Fitting a minibinder to a mixed aromatic and charged surface

The site on this target, a UDP-3-O-[3-hydroxymyristoyl] glucosamine N-acyltransferase non-repeat region domain-containing protein from Bacteroidota, mixes aromatic and aliphatic side chains with acids and bases. A binder has to cover the greasy parts without stranding polar groups that would otherwise be satisfied by water.

Target sequence: MQLAQPISVKQAAEILNCTYKGDGEILINGINEIHKVTTGDLTFVDVPKYYVKALNSAATVILINQETDFPEGKALIISQEPFTDFNKLVNHFRSEEKPAKYSHWNKFRFGGWDKG

Starting 76-residue binder: MLMEGLKNPAFKKRFDKYVELMAKFGVSEKEVKELLKDIDPKILDSMFRNIEDAKGEELQKEIALRIWNKFSYYNQ

In silico complex, binder last:
């Protein structure tokens, strides 16, 4: 999901009522699941076994349930339930956008403009 | 770990709902169990509660697929 306007790590943390680590002025351009992330995306991880994989992904901001070391140029948002807070962010920005239809297995989509 | 968590009736109910949703994407219960077998049931239950709290079947399917895609990626 691409954001209509970038938001800062600090702003995202305020929406979620969470703390953050790293530079709070880092911008988030999109909110995506780990398998789709690109630079400027926020993603989440909530299983310690997979922290390293998430932190070394293309995502710039990681919504995570424990503070940990992280690569330069990235930031953490510390959440007790990262999956829930990820869904909160998606719903927050999706409710500011026009609702769209989904198709089955083809991919996550909105509206009539994206019919496969 | 998953099989131990399935002894809890509340968790099993949420798991069965997840299986029902994933069946709409052509995923069998066996495939769901294989993907999630080593994940802590407390973590899974937290994710499944997001499905229970979601408004409408389309959002429930979106969240179910998000769980699937997350753990599918981790197992690559």
């Amino acid at each position: 999901m691409q954001l209509a306007q970038p938001i800062s790590v600090k702003q995202a943390a305020e929406i979620l009522n969470c703390t953050y680590k790293g530079d709070g002025e880092i911008l988030i351009n999109g909110i995506n699941e780990i398998h789709k992330v690109t630079t400027g995306d926020l993603t989440f991880v909530d299983v310690p076994k997979y922290y390293v994989k998430a932190l070394n992904s293309a995502a710039t901001v990681i919504l995570i349930n424990q503070e940990t070391d992280f690569p330069e140029g990235k930031a953490l948002i510390i959440s007790q339930e990262p999956f829930t807070d990820f869904n909160k962010l998606v719903n927050h920005f999706r409710s500011e956008e026009k609702p769209a239809k989904y198709s089955h297995w083809n991919k996550f989509r909105f509206g009539g403009w994206d019919k496969g | 770990m998953l099989m131990e968590g399935l002894k809890n009736p509340a968790f099993k109910k949420r798991f069965d709902k997840y299986v029902e949703l994933m069946a709409k994407f052509g995923v069998s219960e066996k495939e769901v169990k294989e993907l999630l077998k080593d994940i802590d049931p407390k973590i899974l239950d937290s994710m499944f509660r997001n499905i229970e709290d979601a408004k409408g079947e389309e959002l429930q399917k979106e969240i179910a697929l998000r769980i699937w895609n997350k753990f599918s990626y981790y197992n690559q």

Every structure and binding effect described here is computed rather than measured. Each mutant is compared with its parent, the best design up to that point. The starting binder meets the site mainly through helices 4 and 5.

1. Glu62→Tyr replaces a helix 5 acid that forms a salt bridge with target Arg94. Predicted binding is much weaker. No reliable docking emerges, and a plausible reason is that a neutral ring cannot replace the charge pairing.

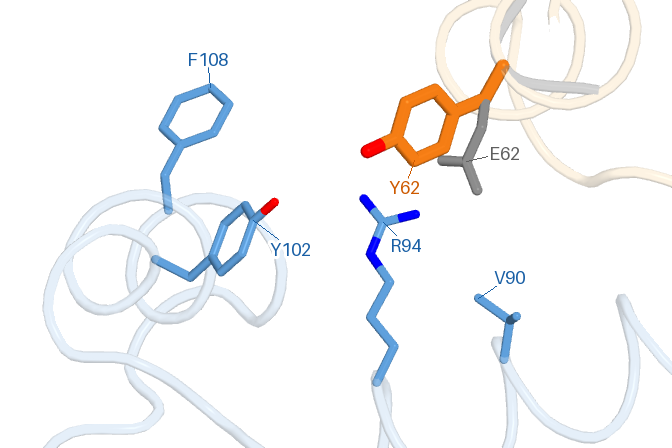
Glu62→Tyr near target Val90 and Arg94, with the old side chain gray, the new one orange and target residues blue. The close-ups each come from a single predicted structure, whose polar contacts are dashed; some don't hold up in repeat predictions, and the text doesn't count them.

2. Ile43→Leu comes with Arg66→Phe. Ile43, in helix 4, has no lasting contact, while Arg66, in helix 5, lies against target Phe83 and Phe86, pairs with Glu33 and hydrogen-bonds to Asn87. The mutant underperforms badly in silico. Its placement is uncertain; losing arginine's polar bonds is the obvious suspect, though the changes are not separated.

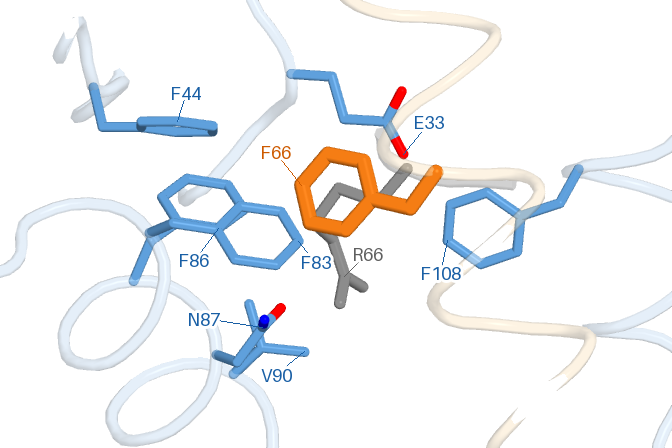
Arg66→Phe among target Glu33, Phe83, Phe86 and Asn87.

3. Arg66→Glu reverses the charge of that same well-connected side chain, this time alone. The change is predicted to be strongly deleterious. Again there is no dependable pose. Glutamate would probably repel target Glu33 and, like phenylalanine, cannot donate a hydrogen bond to target Asn87.

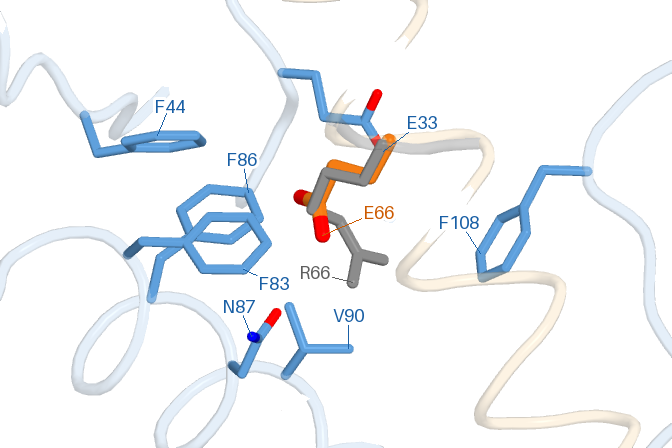
Arg66→Glu, overlaid on the parent's pose, with target Glu33, Phe83 and Asn87.

4. Ile43→Phe enlarges a residue with no consistent partner on the target. The modelled interaction gets weaker. The ring reaches target Val47 and Pro48, but the binder sits differently, so the added contact may come at the expense of the overall fit.

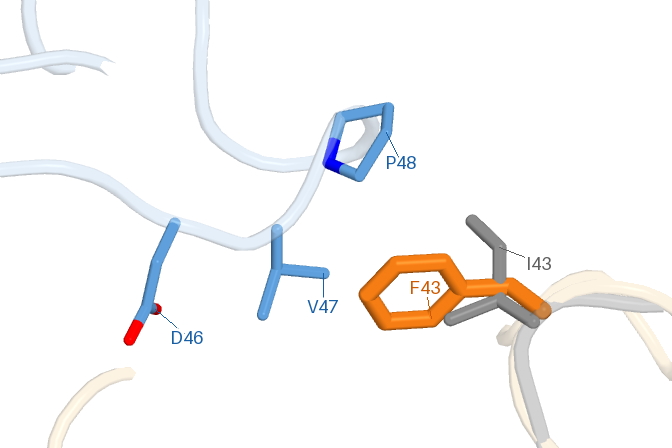
Ile43→Phe beside target Asp46, Val47 and Pro48, with the parent overlaid on the mutant's pose.

5. Asn50→Ile removes a helix 4 amide that rests on target Phe83 and Thr84 and hydrogen-bonds to Thr84 and Asn87. Predicted binding is far weaker. With no trustworthy complex to inspect, one possibility is that isoleucine fits this space too poorly to repay the lost bonds.

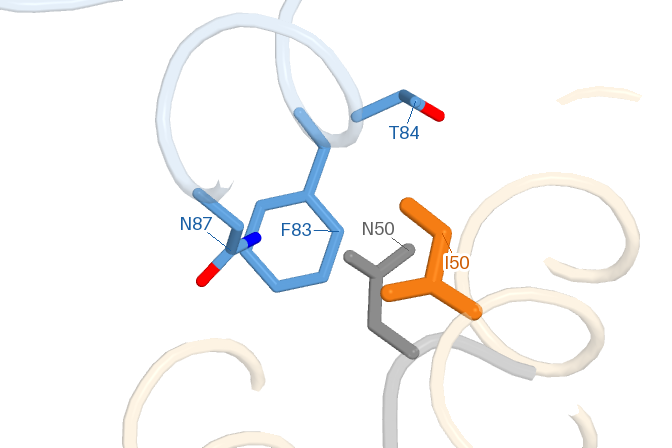
Asn50→Ile facing target Phe83, Thr84 and Asn87.

6. Ser46→Ala takes the hydroxyl off a helix 4 residue that only grazes target Glu81. This mutant underperforms in silico, and its binding mode is unresolved. A hydroxyl may suit the neighboring acid, although so faint a contact explains little.

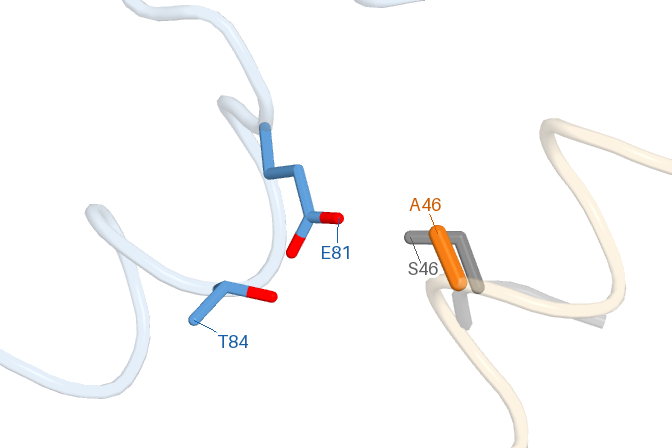
Ser46→Ala near target Glu81 and Thr84.

7. Asn50→Val returns to the amide facing target Phe83, Thr84 and Asn87. The modelled interaction gets stronger, and this mutant becomes the parent. Valine nestles against those same residues without hydrogen bonds. The pose shifts, bringing binder Ile43 against target Asp46 and letting binder Asn75 hydrogen-bond to target Tyr50. Since isoleucine is only one carbon larger, close fit seems to matter more than hydrophobicity alone.

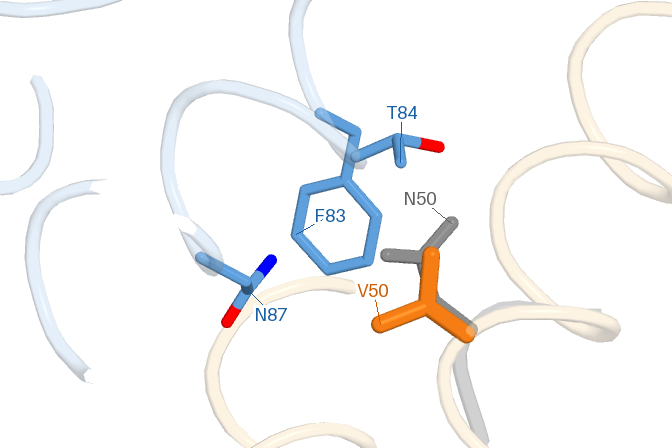
Asn50→Val with target Phe83, Thr84 and Asn87.

8. Phe25→Gln is paired with Gln76→Phe. Phe25, in helix 2, leans on target Trp105, and the terminal Gln76 brushes target Lys53. Together they are predicted to be highly deleterious. The complex is poorly defined. Removing the helix 2 ring could cost target contact or disturb the binder's fold, but either change may be responsible.

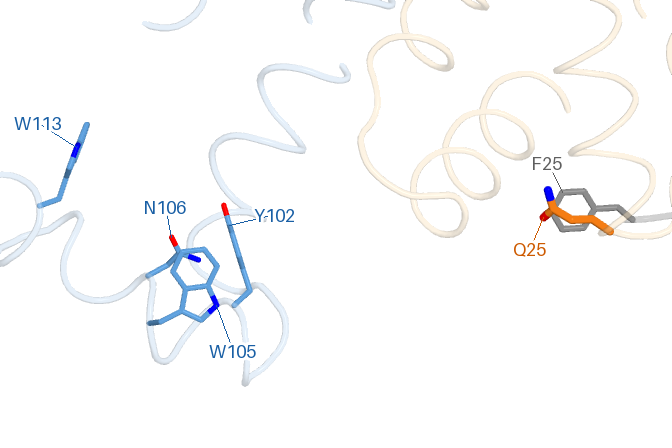
Phe25→Gln near target Tyr102, Trp105 and Trp113.

9. Phe71→Leu shrinks a helix 5 residue that covers target Val47 and Tyr50. Predicted binding is much weaker. Leucine hardly reaches target Tyr50 and leaves Val47, suggesting that the ring's reach matters. A new hydrogen bond from the backbone of binder Tyr73 to target Lys53 does not compensate.

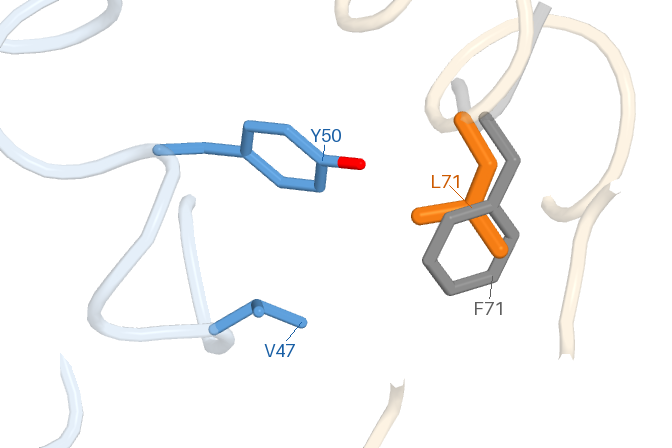
Phe71→Leu beside target Val47 and Tyr50.

10. Lys24→Ile and Glu62→Phe alter a helix 2 residue without a regular target contact and the partner of target Arg94. The mutant underperforms in silico. Neither new side chain engages the target, although binder Ile39 now meets target Val47. The lost salt bridge is a likely cause, consistent with tyrosine at 62, but Ile24 may contribute.

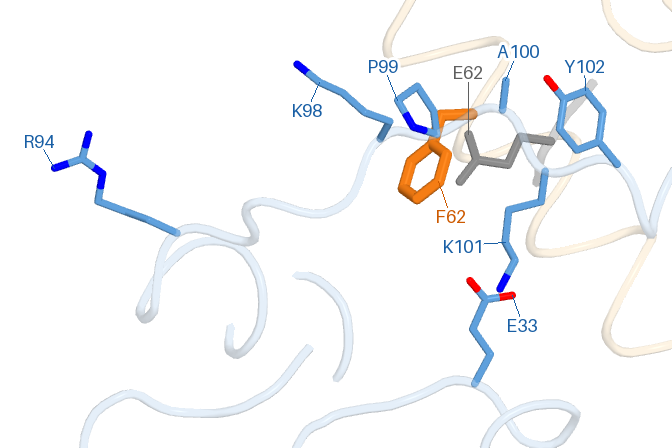
Glu62→Phe near target Glu33, Arg94 and Tyr102.

11. Ala10→Glu in helix 2 and Asp53→Asn in helix 4 involve residues with no persistent target contact. The pair outperforms the parent in silico, and both changes are carried forward. The new side chains make no lasting contact either, so the interface does not explain the gain, and neither can be credited alone.

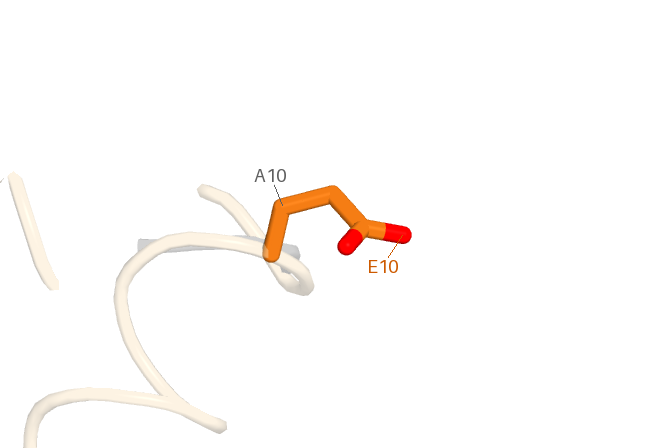
Ala10→Glu, with no target residue close enough to draw.

12. Ile67→Val and Tyr74→Glu both fall in helix 5, where Ile67 touches target Phe83 and Tyr74 spans target Ile34, Tyr50 and Lys53. The modelled interaction gets far weaker. Valine still reaches Phe83, whereas glutamate keeps only Tyr50, and the backbone of binder Tyr73 bonds to target Lys53. Lost aromatic coverage looks the likelier cause, though trimming Ile67 could also hurt.

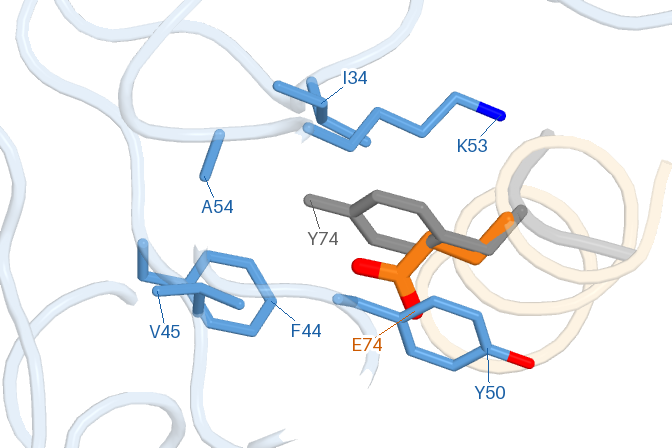
Tyr74→Glu among target Ile34, Tyr50 and Lys53.

13. Gly26→Val adds a branched side chain in a binder loop that makes no sustained target contact. It is predicted to be strongly deleterious. Valine gains no contact, so the cause may be internal: glycine allows backbone angles that valine resists.

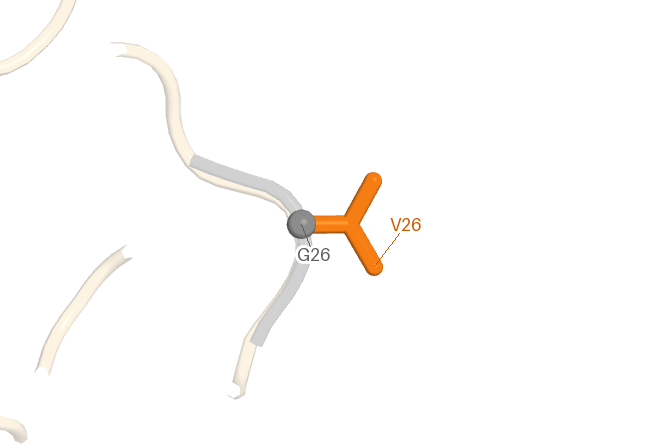
Gly26→Val, with the parent overlaid on the mutant's pose and no target residue near enough to show.

14. Lys70→Tyr replaces a helix 5 lysine that lies on target Phe44 and forms a salt bridge with target Asp46. Predicted binding is much stronger, making this the new parent. Tyrosine fits against target Phe44, Val45, Asp46 and Tyr50, hydrogen-bonding to both the backbone and side chain of Asp46. It probably succeeds by filling a hydrophobic recess while satisfying the polar groups there. Elsewhere, binder Met47 reaches target Phe44, and binder Ser46 and Arg49 bond to target Glu81. Binder Leu65, Phe71 and Asn75 lose their links to target Trp105, Val47 and Tyr50, respectively.

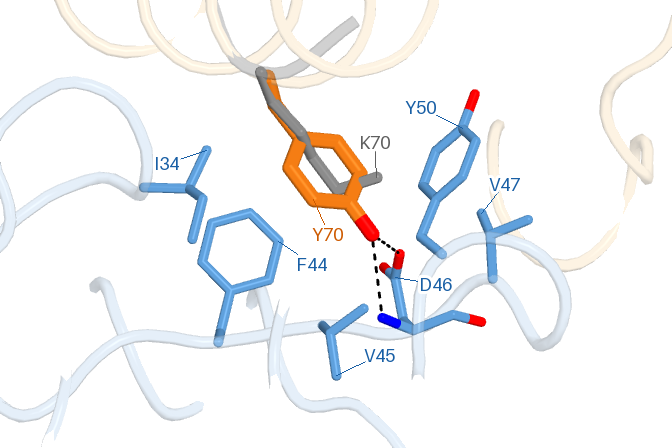
Lys70→Tyr among target Phe44, Val45, Asp46 and Tyr50.

15. Asp38→Ala accompanies Val50→Leu. Asp38, in a loop, skims target Lys49, while Val50 sits against target Phe83, Thr84 and Asn87. The mutant underperforms in silico. Alanine has no stable contact, and leucine keeps valine's partners. Binder Arg66 gains links to target Glu33 and Phe86, but binder Met47 and Arg49 lose target Phe44 and Glu81. A larger residue at 50 may displace helix 4, in line with the isoleucine result, though Ala38 cannot be ruled out.

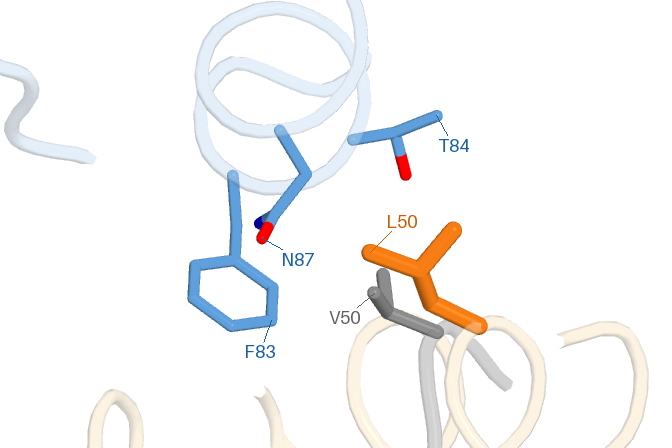
Val50→Leu against target Phe83, Thr84 and Asn87.

16. Leu59→Lys changes a helix 5 residue in marginal contact with target Arg94. It is predicted to be neutral, and the parent stays. Lysine brings a like charge near that arginine, perhaps tolerated because both can remain solvated.

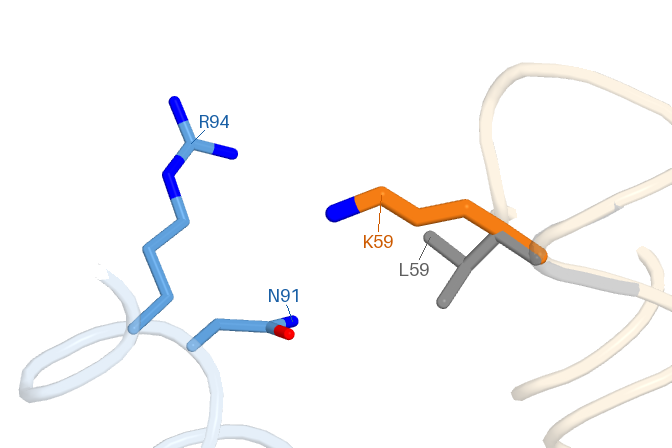
Leu59→Lys near target Asn91 and Arg94, with the parent overlaid on the mutant's pose.

17. Ser46→Thr adds a methyl to the serine that now touches and hydrogen-bonds to target Glu81. Predicted binding is essentially unchanged, so serine is retained. Threonine keeps the contact without the bond. Alongside the earlier alanine result, this suggests that a small polar residue suits the spot, even without that particular bond.

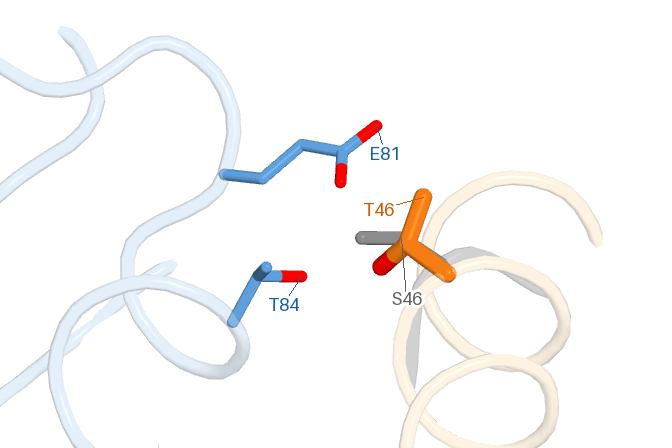
Ser46→Thr beside target Glu81 and Thr84.

18. Tyr70→Phe and Tyr74→Lys remove the hydroxyl bonded to target Asp46 and the ring covering target Ile34, Tyr50 and Lys53. The modelled interaction gets weaker. Phe70 still contacts target Phe44, Val45 and Tyr50 but loses Asp46, and Lys74 finds no steady partner. Binder Arg66 pairs with target Glu33 and binder Phe71 regains target Val47, apparently too little to offset the losses. Either change could account for the decline.

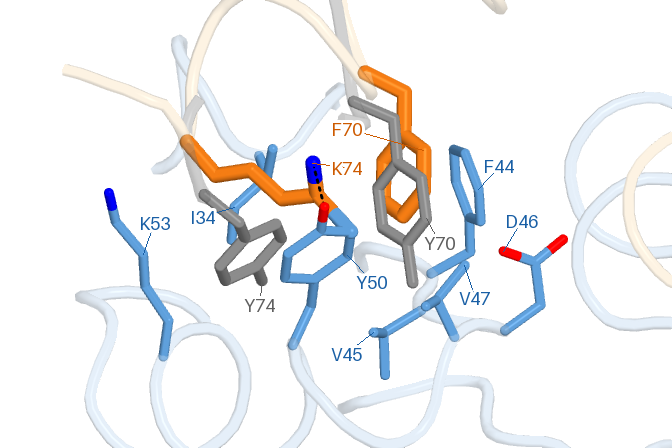
Tyr70→Phe and Tyr74→Lys with target Ile34, Phe44, Asp46, Tyr50 and Lys53.

19. Met47→Tyr swaps out a flexible helix 4 side chain lying against target Phe44 and Phe83. The change is predicted to be deleterious. Tyrosine keeps Phe83 and hydrogen-bonds to target Asp46, but loses Phe44. Binder Arg66 gains links to target Glu33 and Phe86, while binder Ile43 leaves target Val47 and binder Ser46 and Arg49 lose their bonds to target Glu81. The rigid ring probably unseats helix 4.

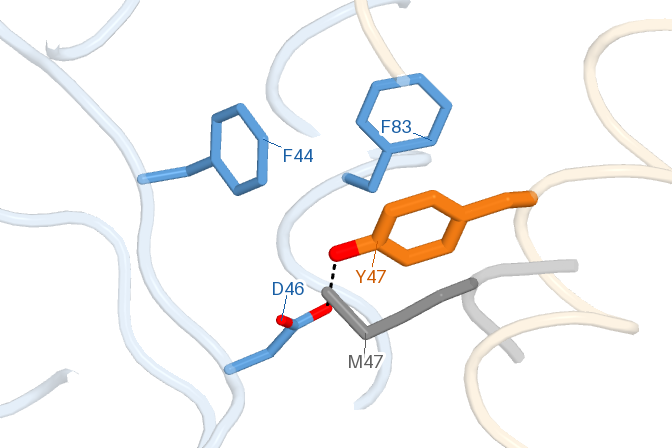
Met47→Tyr among target Phe44, Asp46 and Phe83.

The best design overall is mutant 14, carrying Ala10→Glu, Asn50→Val, Asp53→Asn and Lys70→Tyr. It far outperforms the starting binder in silico, and its interface is predicted with confidence.

Final sequence: MLMEGLKNPEFKKRFDKYVELMAKFGVSEKEVKELLKDIDPKILDSMFRVIENAKGEELQKEIALRIWNYFSYYNQ

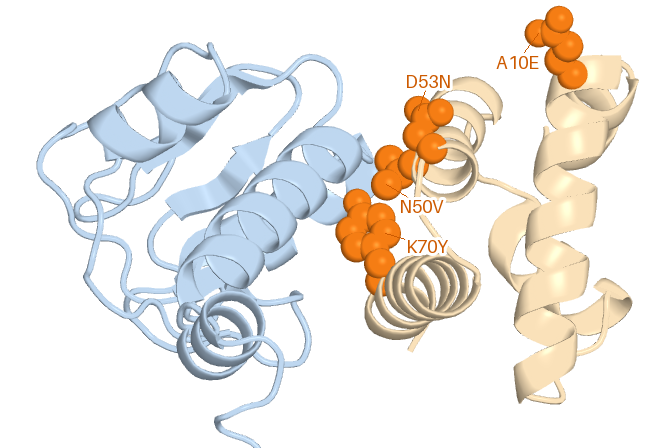
The final complex, with the target pale blue, the binder pale orange and the side chains that differ from the start as orange spheres.

The predictions favor a binder that covers the target's hydrophobic patches while giving nearby polar groups partners. On helix 5, that means tyrosine at 70 to meet target Phe44 and bond to Asp46, phenylalanine at 71 against target Tyr50, and probably tyrosine at 74 across target Ile34, Tyr50 and Lys53. Glutamate at 62 pairs with target Arg94, and arginine at 66 reaches target Glu33, Phe83 and Asn87. Binder Ile63, Ile67, Asn69 and Tyr73 complete this face, though none is varied alone.

On helix 4, the models prefer compact valine at 50 and flexible methionine at 47 beside target Phe83, with serine or threonine at 46 facing target Glu81, which also pairs with binder Arg49. They disfavor larger aliphatic residues at 50, aromatic rings at 43, 47 or 62, an acid at 66, leucine at 71 and valine in place of the loop glycine at 26.